A nanobody against a Rieske domain-containing protein from Nitrospina sp.

The binder, a nanobody, covered a surface built from short strands, a small helix and neighbouring loops. This patch offered acidic side chains, exposed backbone, two histidines and several nonpolar groups.

Target sequence: MPEHIVGKTSDIDEGTGKTFTIEGQTIAVFNKSGEIFAIEDTCKHKGGSLGEGELDGDTITCPLHGWQYNITNGECLMNPQVKIKNFPVKVENGEISVEV

Starting nanobody: EVQLVESGGGLVQAGGSLRLSCAASGSSGERLILRWYRQAPGKQRELVASIFRRGKTRYVDSVKGRFTISRDNAENTLYLQMNSLKPEDTAVYYCWDVEGEPPPPSYWGQGTQVTVSS

Structure prediction before any mutation:
């Protein structure tokens, strides 16, 4: 599976996320206390950008209507039947790689 | 039932400032996202700014750098500091409490009028 360098951990402040486009797919990447997580950026409710939401622990809140997802596994807190993809992440020498 | 009461509007000269307040009463969910909207005469209501429970903010481009949204969770109060006001900011301003699921019913308050003269 191809790995894509998206940037450095220093580019994403602790407790925040950023959206990246990798091979036409939007991916939200989060820095939680130095750990890096990656999930699909597009909220399943109405398409809000999760990378622009608010991170609180493992929970990201979508900015459109407040749907919440667990960034470690992609599970929706509002509807347990809904899950978005989560992606493997490597951090080497401060560089973040995402396997899409 | 939740009630939202906006205040702090008024008439100001262009370049002036106003601070709007929104007091929420009644029981509501976690108040994950609070918002200010505005509606100018003959136009649709539009989003101005949002603030999440922990304080992250978002703004529409036309107000970035001029408006600051804030919240006091202990007093259930939302604020909008509006600086460098322009005639285009003239509108009735409304606050809104966005809940998760299911989408909440609309709880528009009376609004507060802001009029910016040139």
């Amino acid at each position: 599976m191809p790995e894509h360098i998206v940037g450095k951990t220093s580019d994403i402040d602790e407790g925040t996320g950023k959206t990246f486009t990798i091979e036409g797919q939007t991916i939200a990447v989060f820095n939680k206390s130095g750990e890096i997580f990656a999930i699909e950026d597009t909220c399943k409710h109405k398409g809000g950008s999760l990378g622009e939401g608010e991170l609180d622990g493992d929970t990201i809140t979508c900015p459109l209507h407040g749907w919440q997802y667990n960034i470690t596994n992609g599970e929706c807190l509002m509807n347990p039947q809904v899950k978005i993809k989560n992606f493997p992440v490597k951090v080497e020498n401060g560089e973040i790689s995402v396997e899409v | 039932e939740v009630q939202l009461v906006e205040s702090g509007g008024g008439l100001v000269q262009a370049g002036g400032s106003l601070r709007l307040s929104c007091a929420a009463s009644g029981s509501s969910g976690e108040r994950l996202i609070l918002r200010w909207y505005r509606q100018a005469p003959g136009k649709q209501r539009e989003l101005v700014a949002s603030i999440f429970r922990r304080g992250k903010t978002r703004y529409v481009d036309s107000v970035k750098g001029r408006f600051t949204i804030s919240r006091d969770n202990a007093e259930n109060t939302l604020y909008l500091q509006m600086n460098s006001l322009k005639p285009e900011d003239t509108a009735v301003y409304y606050c809104w409490d966005v809940e998760g699921e299911p989408p909440p019913p609309s709880y528009w308050g009376q609004g507060t009028q802001v009029t910016v003269s040139s």

All structures and binding effects described here were computed predictions, not measurements. Residues are numbered sequentially along each chain, without an antibody numbering scheme. Every mutation was in the binder and was made on the running best, initially the starting design.

The first mutant, p.Arg53Asp/p.Lys56Arg/p.Glu101Pro, had a strongly negative predicted effect. In CDR2, Lys56 had hydrogen-bonded to target Glu52, Gly53 and Glu54, while Arg53 grazed Glu54; Glu101 in CDR3 had only brushed target His45. The mutant could not be docked reliably. An aspartate near acidic residues may have been repelled, but no mutation was tested alone.

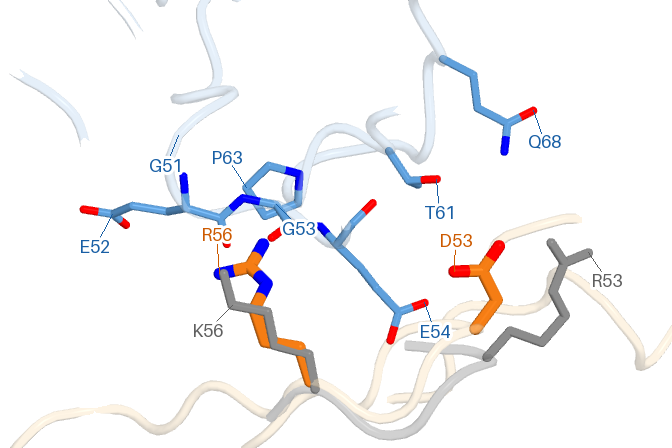
The p.Lys56Arg and p.Arg53Asp mutations overlaid on the earlier pose near target Glu52, Gly53 and Glu54, with old side chains gray, new ones orange and target residues blue. Dashes in these pictures mark polar contacts in a single prediction; only those that persist from model to model count as bonds in the text.

With p.Ile33Leu in CDR1, the modelled interaction became weaker. Isoleucine had rested against target Pro63, whereas leucine gave no dependable pose. Since the two are isomers, side-chain shape probably mattered here.

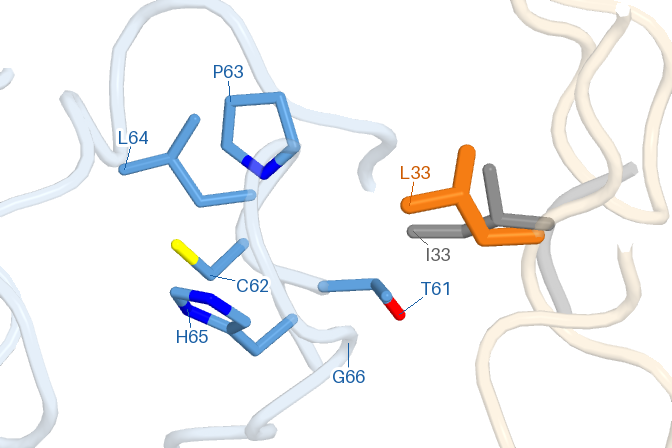
The p.Ile33Leu mutation beside target Pro63, His65 and Gly66.

The mutant p.Leu32Phe/p.Ile33Pro/p.Arg54Val was far inferior by the score. Leu32 and Ile33 in CDR1 had touched target Gln68 and Pro63, and Arg54 in CDR2 had formed a salt bridge with Asp56. No convincing complex emerged. Proline may have distorted CDR1, though the three effects could not be separated.

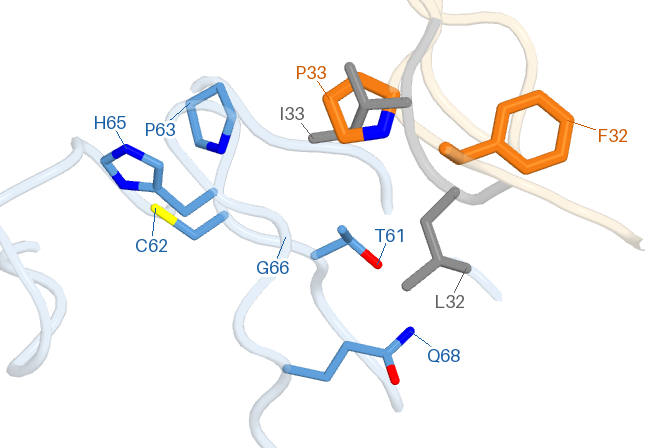
The p.Ile33Pro and p.Leu32Phe mutations overlaid on the earlier pose near target Thr61, Pro63 and Gln68.

For p.Arg58Gly in CDR2, the predicted effect was about neutral, and the starting design was retained. Glycine gave up a salt bridge to target Glu52 and contact with Pro63. Both seemed dispensable, perhaps because exposed ion pairs gain little over contact with water.

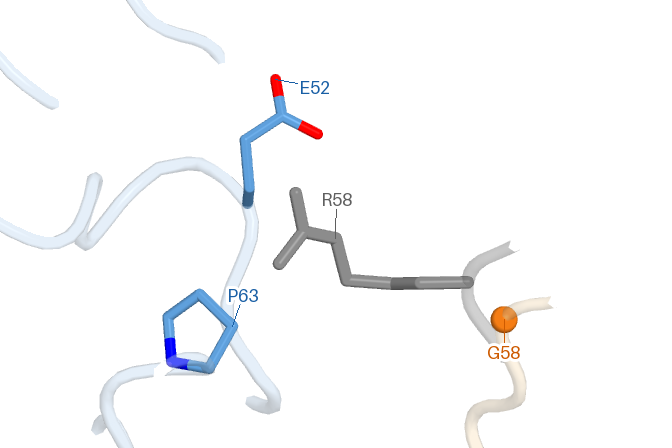
The p.Arg58Gly mutation near target Glu52 and Pro63.

Introducing p.Gly100Pro in CDR3 strengthened the modelled interaction, giving a new running best. Glycine had hardly reached target His65, while proline lay against Gly66 and Met78. Its ring supplied nonpolar surface suited to methionine and may also have stiffened the loop.

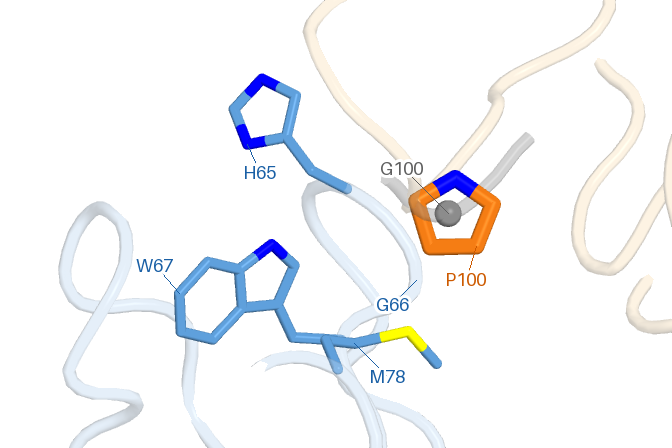
The p.Gly100Pro mutation among target His65, Gly66, Trp67 and Met78.

The predicted effect of p.Pro104Asn, also in CDR3, was positive, and it was carried forward. Proline had made no lasting contact. Asparagine, whose amide can both donate and accept hydrogen bonds, bonded to target His45 and Trp67, plausibly explaining the gain. Binder Arg58 meanwhile traded contact with Pro63 for a hydrogen bond to the Glu52 backbone.

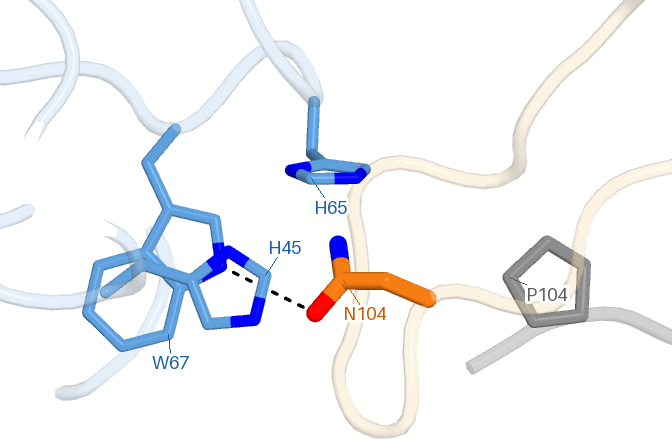
The p.Pro104Asn mutation near target His45, His65 and Trp67, with the old binder overlaid on the new pose.

Combining p.Arg35Glu/p.Phe52Val/p.Val98Pro made the modelled interaction much weaker. Arg35 in CDR1 had hydrogen-bonded to the backbone of target Pro63 and Leu64, Phe52 in CDR2 had covered Gly53, Glu54, Thr61 and Pro63, and Val98 in CDR3 had touched His65. The mutant's placement was uncertain. Glutamate cannot donate to backbone carbonyls and valine covers less surface, so several losses may have combined.

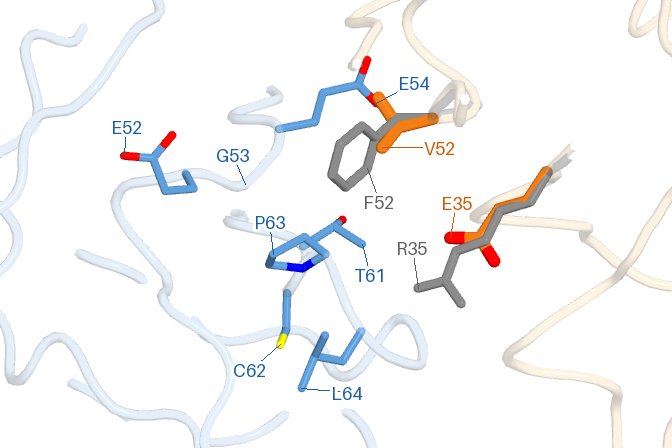
The p.Phe52Val and p.Arg35Glu mutations overlaid on the earlier pose near target Gly53, Glu54, Thr61, Pro63 and Leu64.

The CDR2 mutant p.Arg54Leu was superior by the score and became the running best. Leucine kept the backbone hydrogen bond to target Glu54 and still lay against Glu54 and Asp56. The salt bridge to Asp56 passed to binder Arg53, and binder Pro102 reached Met78. Position 54 apparently needed no charge when its neighbour could supply one.

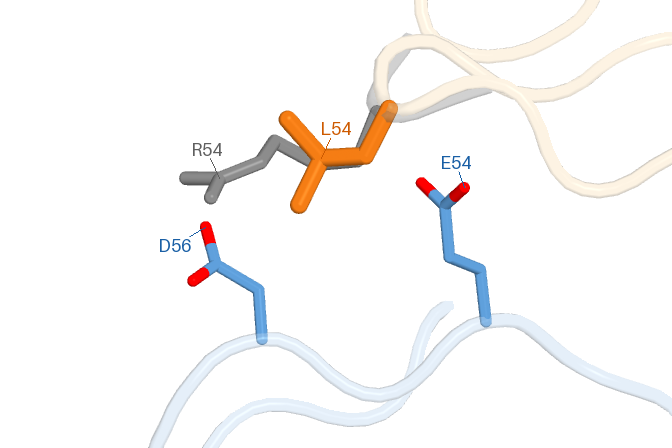
The p.Arg54Leu mutation beside target Glu54 and Asp56.

A large negative effect was predicted for p.Ile33Arg. By then this CDR1 isoleucine nestled against target Pro63, His65 and Gly66, and with arginine no trustworthy pose was found. As with leucine, a poor fit seemed likely, here perhaps worsened by burying a charge.

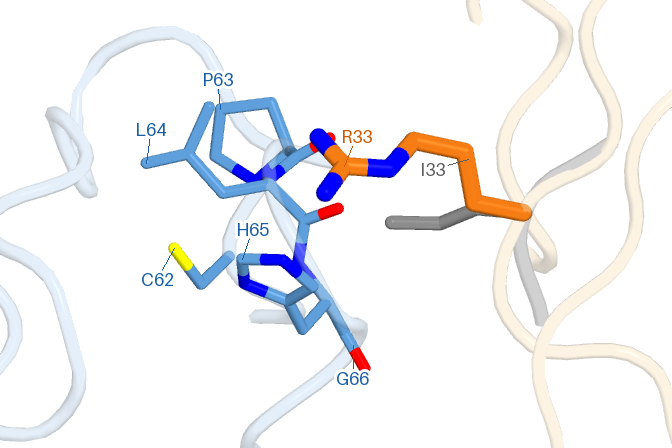
The p.Ile33Arg mutation overlaid on the earlier pose near target Pro63, His65 and Gly66.

With p.Ser28Thr/p.Arg35Lys/p.Ser106Glu, the modelled interaction grew stronger, and all three mutations were kept. In CDR1, position 28 still had no stable contact, and lysine preserved arginine's hydrogen bonds to the backbone of target Pro63 and Leu64. In CDR3, Glu106 hydrogen-bonded to His65, where serine had made no steady contact. Binder Trp96 also met His65, while Ile33 left Pro63 and Gly66, and Leu32 left Gly66. The contacts with His65 were a plausible source of the gain, but no mutation was isolated.

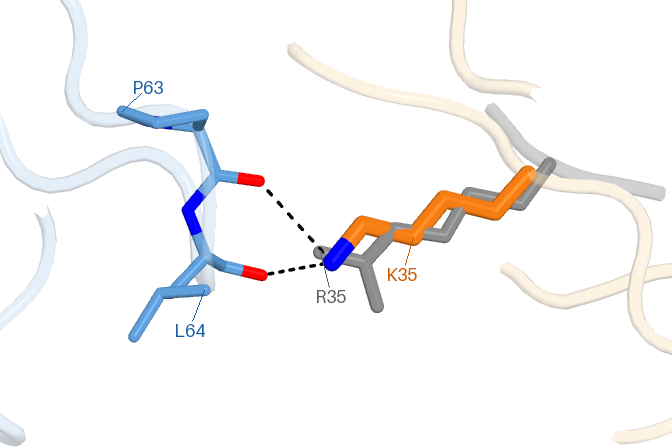
The p.Arg35Lys mutation beside target Pro63 and Leu64.

By the score, p.Phe52Trp in CDR2 was greatly inferior. Phenylalanine had spanned target Gly53, Glu54, Thr61 and Pro63, but the tryptophan mutant could not be placed with confidence. The larger ring system probably did not fit that space.

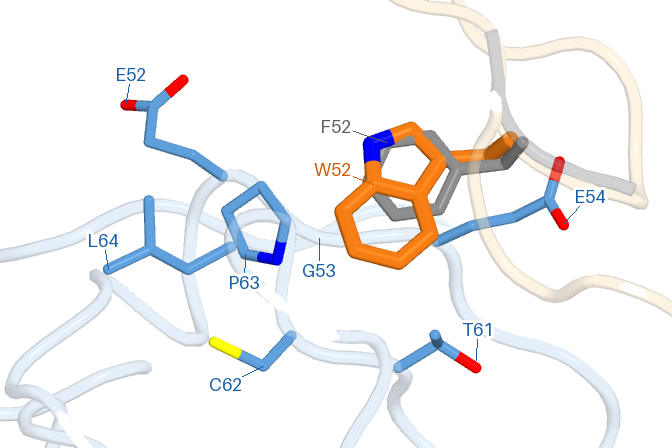
The p.Phe52Trp mutation overlaid on the earlier pose near target Gly53, Glu54, Thr61 and Pro63.

The modelled interaction was essentially unchanged by p.Leu32Tyr in CDR1, so leucine stayed. Leucine had touched target Thr61 and Gln68; tyrosine kept Gln68 and reached Met78 instead of Thr61, while binder Pro100 lost contact with Gly66. Gains and losses seemed to cancel.

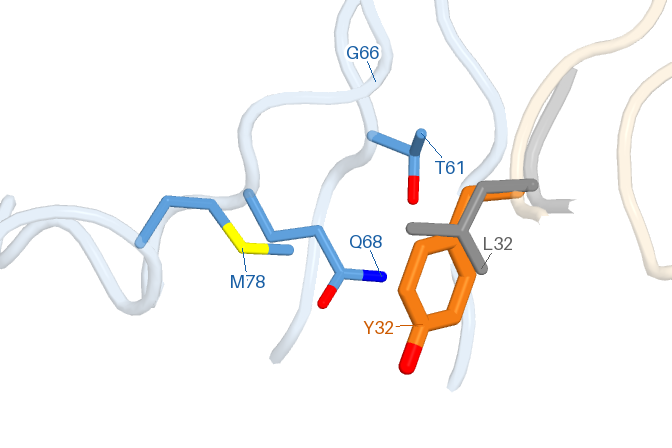
The p.Leu32Tyr mutation among target Thr61, Gly66, Gln68 and Met78.

For p.Phe52Leu/p.Pro100Leu/p.Asn104Gln, the predicted effect was strongly negative. In CDR2, Leu52 no longer reached target Thr61. In CDR3, Leu100 still touched Gly66 and Met78 but lacked the backbone hydrogen bond to Trp67 that Pro100 had acquired, and Gln104 bonded to Trp67 but not His45. Binder Val98 and Pro102 also lost contacts, despite small gains at Ile33 and Arg53. CDR3 appeared to have loosened, although no single mutation could be blamed.

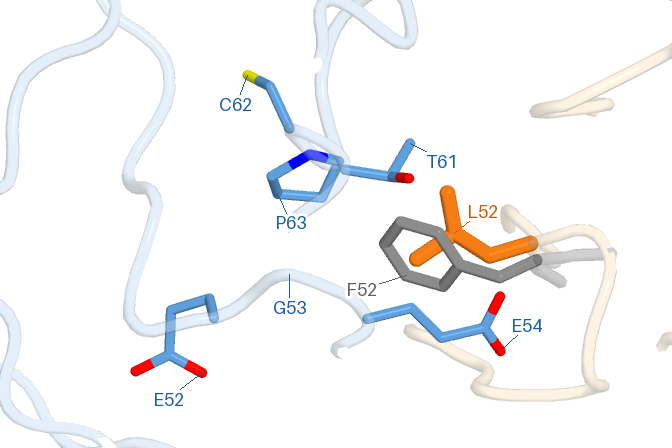
The p.Phe52Leu mutation near target Gly53, Glu54, Thr61 and Pro63.

On its own, p.Phe52Gln greatly weakened the modelled interaction. Of phenylalanine's partners, glutamine retained only target Glu54, and binder Lys35 lost its hydrogen bond to Pro63, although Ile33 regained contact there. A flexible polar chain was apparently a poor substitute for a flat ring of the right size.

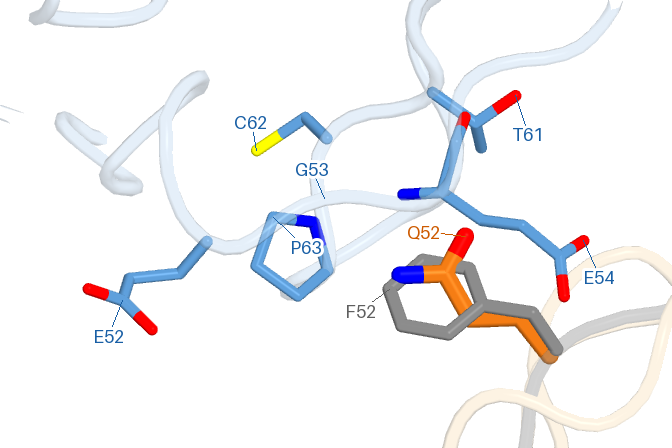
The p.Phe52Gln mutation near target Gly53, Glu54, Thr61 and Pro63.

The CDR3 mutant p.Asn104Leu proved inferior by the score. Leucine touched target His45 and Trp67 but could not reproduce asparagine's hydrogen bonds. Binder Pro100 also came away from Gly66 and Met78, and Ile33 shifted from His65 to Pro63. This suggested that the amide helped anchor the loop.

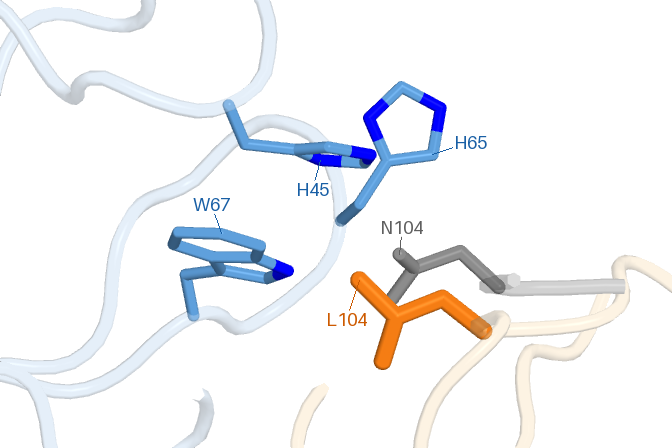
The p.Asn104Leu mutation near target His45, His65 and Trp67.

A negative effect was predicted for p.Leu32Ser in CDR1. Where leucine had pressed against target Thr61 and Gln68, serine only skimmed them and Gly66. Binder Pro100 lost Gly66, and Ile33 again moved from His65 to Pro63. Given that tyrosine was tolerated, this position seemed to need bulk more than one exact shape.

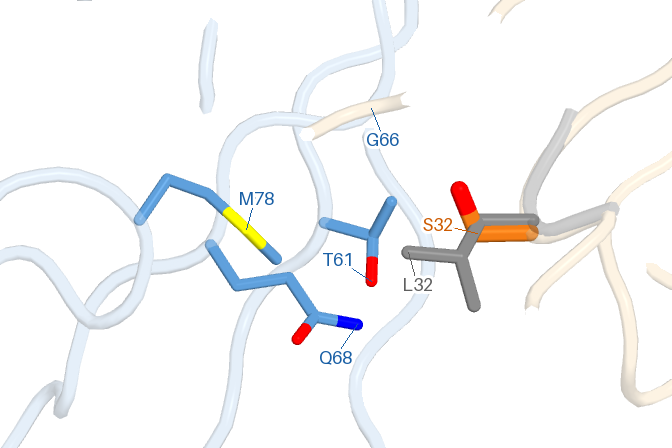
The p.Leu32Ser mutation among target Thr61, Gly66, Gln68 and Met78.

The overall best design carried p.Ser28Thr/p.Arg35Lys/p.Arg54Leu/p.Gly100Pro/p.Pro104Asn/p.Ser106Glu. It was far superior to the start by the score, and its interface was predicted with confidence.

Final nanobody: EVQLVESGGGLVQAGGSLRLSCAASGSTGERLILKWYRQAPGKQRELVASIFRLGKTRYVDSVKGRFTISRDNAENTLYLQMNSLKPEDTAVYYCWDVEPEPPNPEYWGQGTQVTVSS

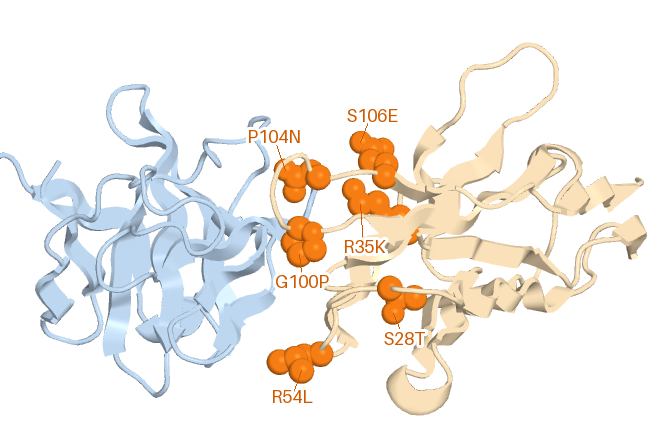
The whole final complex, with the target pale blue, the binder pale orange and side chains differing from the start shown as orange spheres.

For this target, the predictions favored phenylalanine at binder position 52, over target Gly53, Glu54, Thr61 and Pro63, along with isoleucine at 33 and a bulky residue at 32. Lysine or arginine at 35 supplied hydrogen bonds to the backbone of Pro63 and Leu64. Binder residues 54 to 56 held target Glu54 through backbone hydrogen bonds, with leucine preferred to arginine at 54, while the Arg58 side chain was dispensable. In CDR3, the predictions favored proline at 100 against target Gly66 and Met78, and asparagine at 104 bonding to His45 and Trp67. Glu106, alongside Trp96 and Val98, engaged target His65, though its separate value was untested. The changes to avoid, by these predictions, were a larger or polar residue at 52, leucine or arginine at 33, a small side chain at 32, and loss of the hydrogen bonds at 104.